# Tuning a minibinder against an archaeal elongation factor

This site poses a mixed chemical problem. A β-strand offers backbone hydrogen bonds, while the helices beside it present hydrophobic side chains interspersed with acidic ones. A binder has to cover the greasy parts without stranding the polar groups.

The target was a protein translation elongation factor from Thermoplasmatales, possibly just one domain of it: MIKNVTVFTYDAADFLKVVAKKGTESDITLYHRKDGENVYTFLSPSRFPEKVSSLTDAMYPADIAVVNADMINRDFGEVVVAMDLMGISRGYFLVSSPA

The starting design was an 84-residue minibinder: MAARPFEGRSALLRLYFEKLGEMRDEEAAREALAAFLRAARYFEEGRAEEALSELRRSKDILKPFLDLEIIEEFVEQLIERKRR

All structures and outcomes here came from computation, not from experiments. Each candidate was built on the current lead, meaning the best design up to that point, and compared with it. Swaps always refer to the binder, and target residues are labelled as such.

## Candidate 1: R4Q

R4, in the binder's N-terminal strand, paired backbone to backbone with target F93, packed against it and hydrogen-bonded to the backbone of target P98. The swap to glutamine neither helped nor hurt predicted binding, so the starting design remained the lead. Q4 lost the P98 bond but kept both F93 interactions, suggesting that these mattered more than arginine's reach or charge.

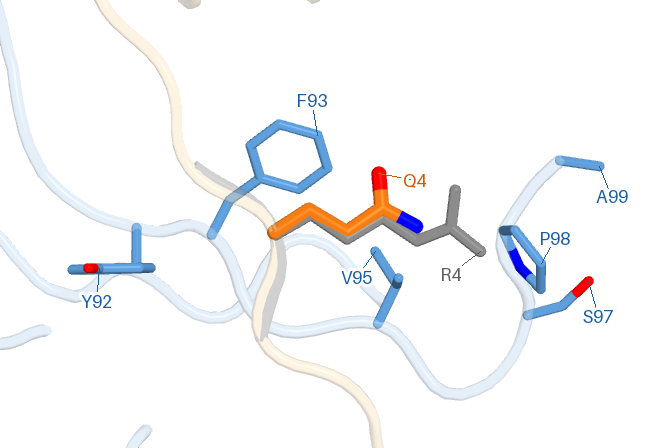
R4Q near target F93, V95 and P98, with the old side chain gray, the new one orange and target residues blue. Throughout, dashed lines are the polar contacts of just the one model drawn; the discussion ignores those that don't recur across predictions.

## Candidate 2: R81W

R81, in the binder's fourth helix, lay against target T56 and Y60 and formed a salt bridge with target D57. With tryptophan there, modelled affinity was lowered, and the swap was dropped.

W81 still covered target T56 and Y60, but the salt bridge was gone. Binder L78 also lost target Y60, while binder F74 gained target M59. The ring probably could not compensate for the missing charge pair.

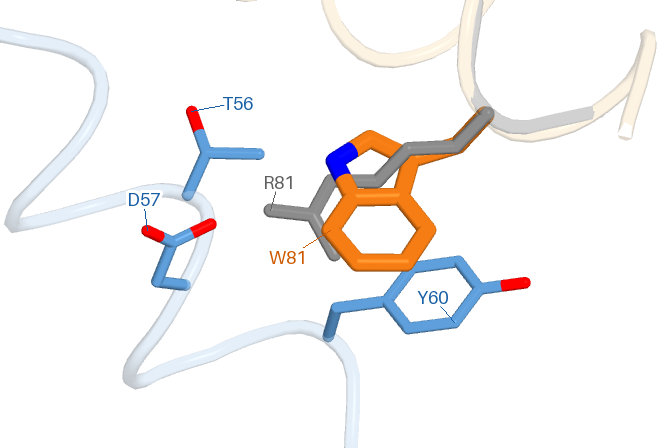
R81W beside target T56, D57 and Y60.

## Candidate 3: F36W

F36, in the binder's second helix, rested on target V81, D84 and L85. Enlarging it to tryptophan appeared inconsequential for predicted binding, and the lead stood.

W36 kept the two hydrophobic contacts and hydrogen-bonded to target D84. However, binder S10 lost its own bond to that aspartate, and binder P64 lost one to target R74. Gains and losses may simply have cancelled.

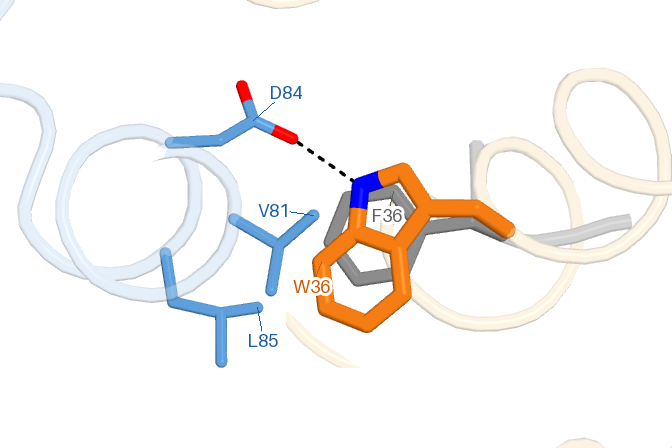
F36W against target V81, D84 and L85.

## Candidate 4: L13A

L13, in the binder's first helix, contacted target V80, V81 and D84. With alanine in place, the binder was predicted to hold the target better, and this became the current lead.

A13 reached only target V80, but other contacts shifted. Binder R9 gained a hydrogen bond to the backbone of target L85, binder L66 reached target E78, and binder F74 exchanged target V52 for M59. Perhaps leucine had been crowding the interface, and removing it let the neighbors settle.

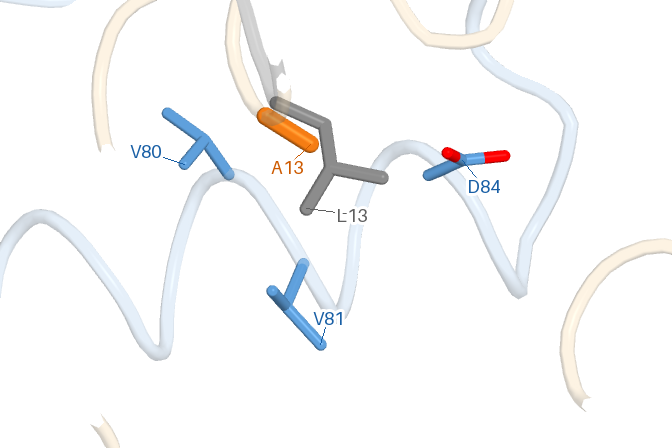
L13A facing target V80, V81 and D84.

## Candidate 5: E7A and F36R

Strand residue E7 only grazed target S89 and R90, whereas F36 sat on target V81, D84 and L85. For this double swap, computed affinity fell sharply, and neither change was kept.

A7 was as peripheral as the glutamate. R36 formed a salt bridge with target D84 but lost L85, and binder L66 came off target G77 and E78. Placing a charge on a partly hydrophobic patch is a plausible culprit, although the two swaps were not separated.

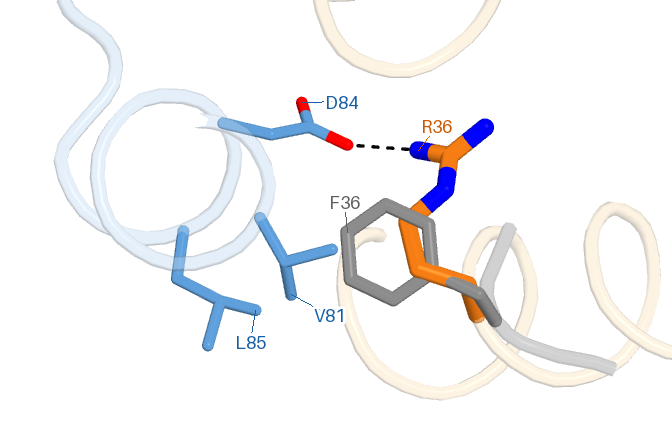
F36R near target V81, D84 and L85.

## Candidate 6: Y16S

Y16, in the binder's first helix, spread across target I72, F76 and G77. Shrinking it to serine hurt predicted binding, so tyrosine stayed.

S16 retained only target F76. Binder F17 and L20 picked up target V81 and N73, respectively, but these new contacts apparently could not replace the broad surface of an aromatic ring.

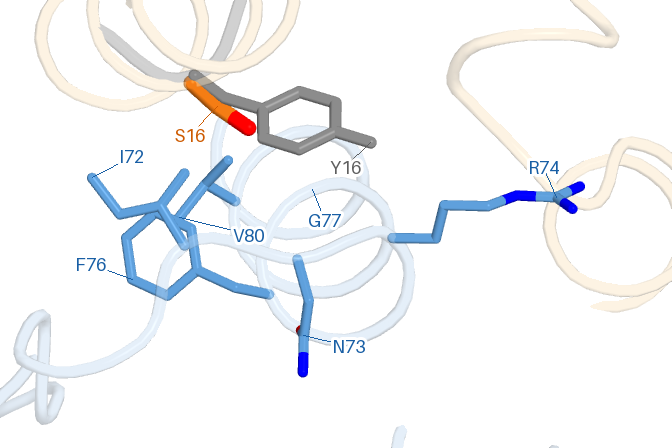
Y16S near target I72, F76 and G77.

## Candidate 7: I71S

I71, in the binder's fourth helix, packed against target E78 and V81. On going to serine, modelled affinity was greatly lowered, and the lead was unchanged.

S71 made no lasting contact with the target. The effects spread to binder R9, which lost its salt bridge to target D84 and its bonds to the backbone of target D84 and L85. The isoleucine probably helped seat the whole binder, something a small polar residue could not do.

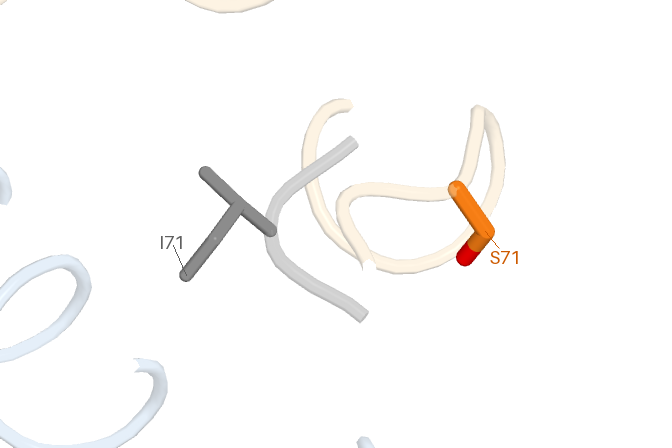
I71S with the old binder laid onto the new pose and no target residue close enough to draw.

## Candidate 8: M1S

M1, at the binder's N-terminus, leaned on target L94 and V95. Replacing it with serine appeared beneficial to predicted binding, making the design with L13A and M1S the current lead.

S1 merely brushed target V95 and S96. The contacts do not explain the gain, though the methionine's packing was evidently dispensable.

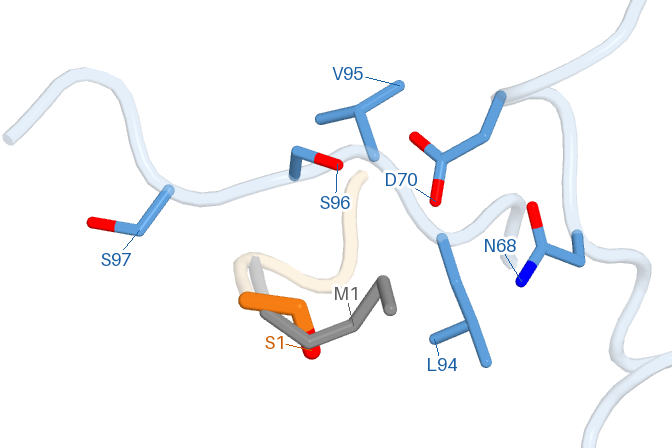
M1S near target L94, V95 and S96.

## Candidate 9: F6R and Q77Y

Strand residue F6 nestled among target M83 and S89 through F93, with a backbone hydrogen bond to target G91. Q77, in the fourth helix, touched target S53 and hydrogen-bonded to T56. With both swaps in place, the binder was expected to bind far worse, and the pair was discarded.

R6 found no stable contact, and strand pairing frayed on either side, with binder A2 and G8 losing their bonds to target V95 and S89. Y77 kept its packing but lost the hydrogen bond. The damage suggests F6 anchored the strand, though Q77Y may have contributed.

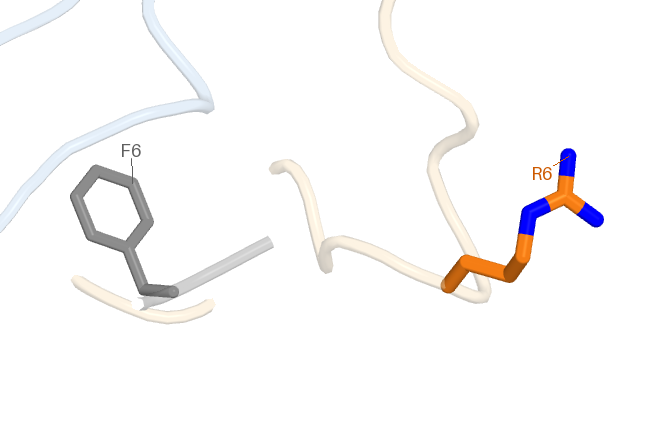
F6R with the old binder laid onto the new pose and no target residue near enough to show.

## Candidate 10: S1M and R81L

S1 skimmed target V95 and S96, while R81 touched target T56 and Y60 and paired with D57. For this variant, predicted affinity fell, so the lead stayed put.

M1 returned to target L94 and V95, and L81 kept only target Y60. Losing the salt bridge again fit the R81W result. However, this candidate also undid a favorable swap, so the cost of leucine alone is unknown.

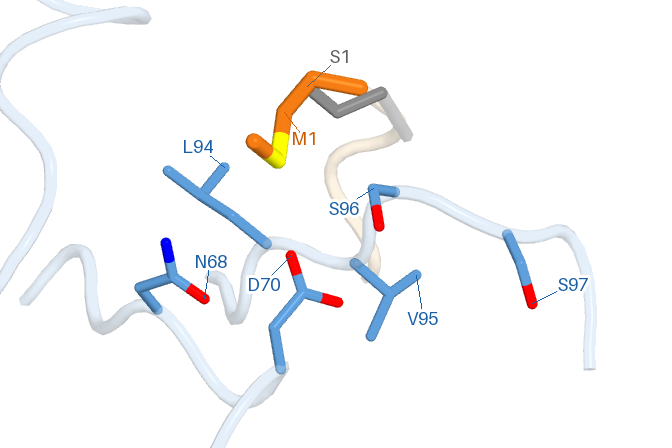
S1M near target L94, V95 and S96.

## Candidate 11: K82R

K82, near the end of the binder's fourth helix, had no consistent target contact. Arginine neither helped nor hurt computed binding and was not adopted. R82 just reached target Y60, L85 and M86, presumably too lightly to matter.

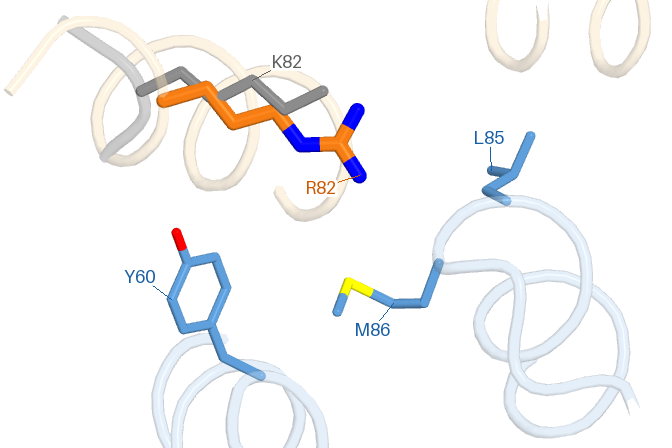
K82R near target Y60, L85 and M86.

## Candidate 12: Y16F

This swap removed the hydroxyl from the binder ring covering target I72, F76 and G77. Modelled affinity was neither raised nor lowered, and the lead kept its tyrosine.

F16 held all three contacts and added target V80. Taken with Y16S, this suggests that the ring did the work and the hydroxyl was optional.

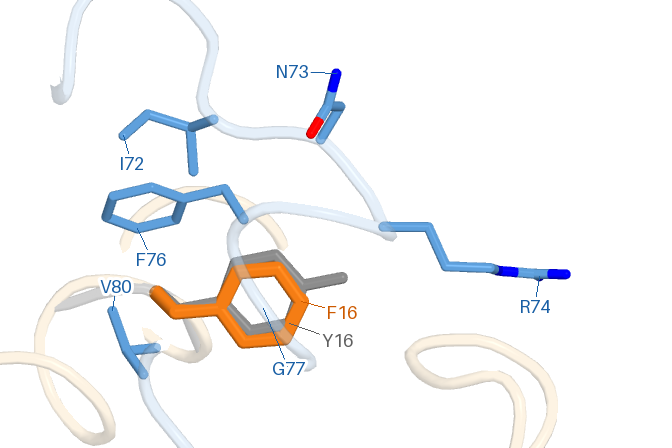
Y16F over target I72, F76, G77 and V80.

## Candidate 13: R4Q

This swap was repeated on the lead carrying L13A and M1S, where R4 packed against target F93 and paired with its backbone. It appeared inconsequential for predicted binding and was not retained. Q4 preserved both interactions, as might be expected when strand pairing relies on main-chain atoms.

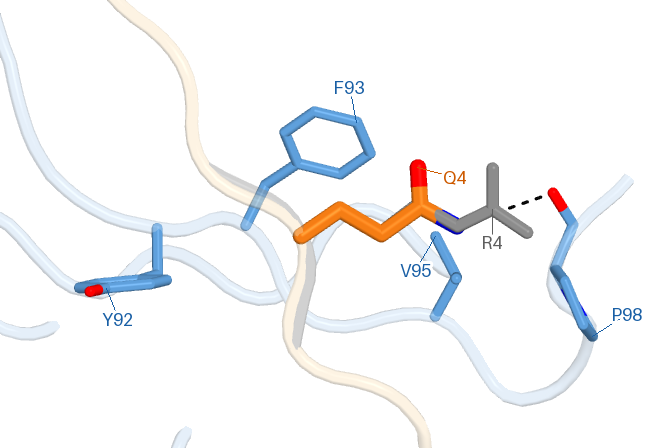
R4Q beside target Y92, F93, V95 and P98.

## Candidate 14: F6H and L66E

F6 lay between target M83 and the target strand, and L66, in a binder loop, covered target G77, E78 and V81. With both swaps, predicted binding was far worse, and the candidate was rejected.

No reliable pose emerged, so new contacts could not be assigned. Histidine is more polar than phenylalanine, and a glutamate near target E78 risks charge repulsion. Either or both could have been responsible.

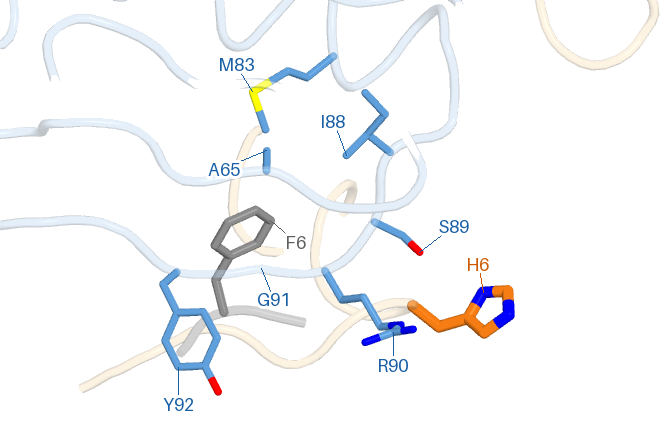
F6H laid onto the earlier design's pose, near target M83, S89, G91 and Y92.

## Candidate 15: E7D

Binder E7 had only glancing contact with target S89 and R90. For the shorter aspartate, computed affinity stayed level, and the lead was unchanged. D7 packed against target R90, while binder R9 lost its bond to the backbone of target L85. Both changes were apparently minor, or they offset each other.

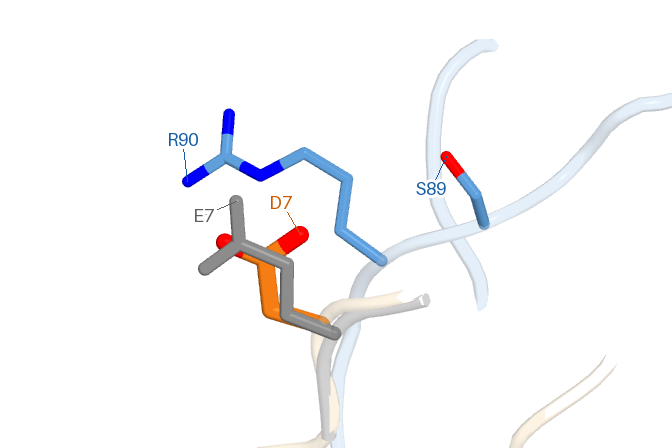
E7D beside target S89 and R90.

## Candidate 16: R9Q

R9, in the loop after the binder's strand, formed a salt bridge with target D84 and bonded to the backbone of target D84 and L85. Glutamine neither helped nor hurt predicted binding, so arginine remained.

Q9 hydrogen-bonded to both the side chain and backbone of target D84, and binder S10 added a bond to the same residue. Neutral hydrogen bonds seemed able to stand in for this salt bridge.

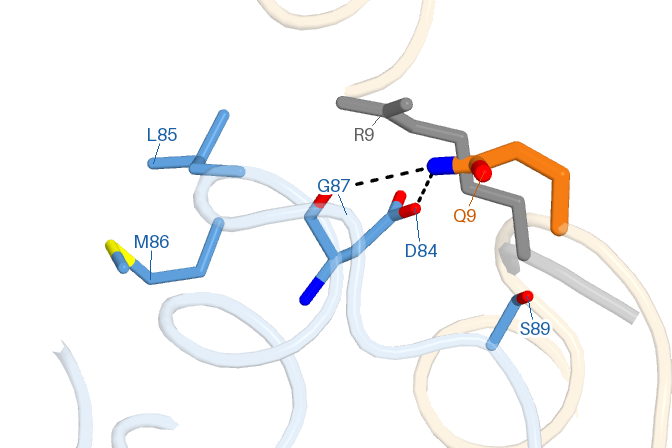
R9Q near target D84 and L85.

## Candidate 17: R4Q and L12G

R4 paired with and packed against target F93, while L12, in the binder's first helix, touched target V67 and V80. With the two swaps together, modelled affinity was raised, and both entered the lead.

Q4 kept the backbone bond and packed on target V95. G12 made only faint contact with target V80 and F93, but binder L15 gained target F93, binder Y16 gained target R74, and binder R9 gained target S89 while losing its bond to L85.

Since R4Q alone had made no difference on this same lead, L12G was the likely driver, although it was never tried alone. As at position 13, removing a leucine may have made room for neighboring contacts.

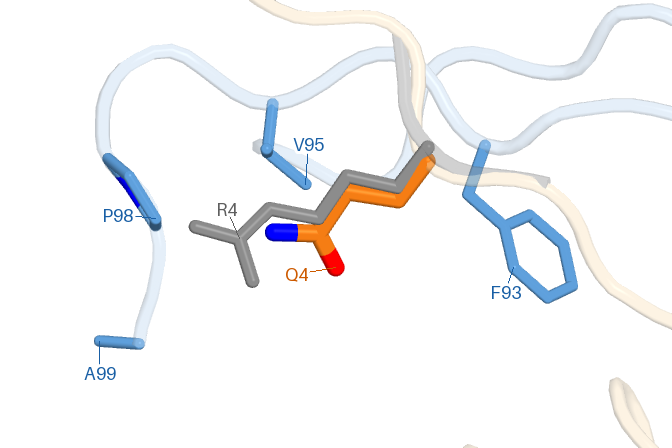
R4Q near target F93, V95 and P98.

## What this target wants from a binder

The best design carried M1S, R4Q, L12G and L13A. It was predicted to bind far better than the start, with a confidently modelled interface.

Its sequence was: SAAQPFEGRSAGARLYFEKLGEMRDEEAAREALAAFLRAARYFEEGRAEEALSELRRSKDILKPFLDLEIIEEFVEQLIERKRR

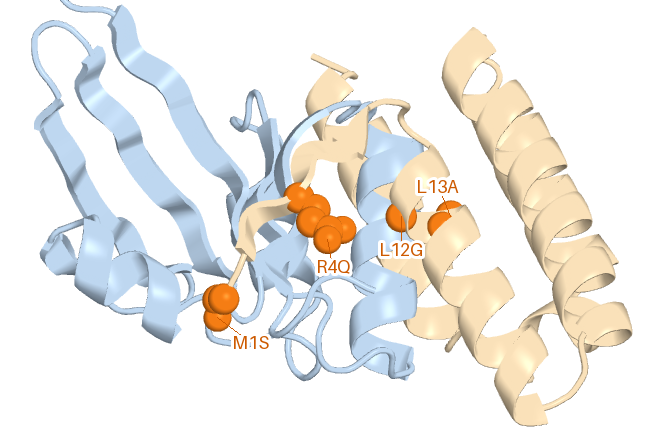
The whole final complex, with the target pale blue, the binder pale orange and side chains that differ from the start as orange spheres.

The predictions favored a binder strand paired along target S89 to V95, with F6 tucked against target M83. Binder positions 4 and 7 tolerated the polar swaps tried alone, and serine beat methionine at position 1.

Across the target helices, they favored an aromatic ring at binder position 16, either phenylalanine or tryptophan at 36, and isoleucine at 71. Binder L66 and F74 supplied further hydrophobic cover, though neither was tested alone. Small residues were preferred at 13 and probably at 12, so more bulk was not always better.

Among polar contacts, the models favored keeping binder R81 opposite target D57, while either arginine or glutamine at binder position 9 served target D84. They argued against serine at 16 or 71 and against losing the charge at 81. Polar or charged replacements for binder F6, F36 and L66 also looked risky, although that evidence came only from double swaps.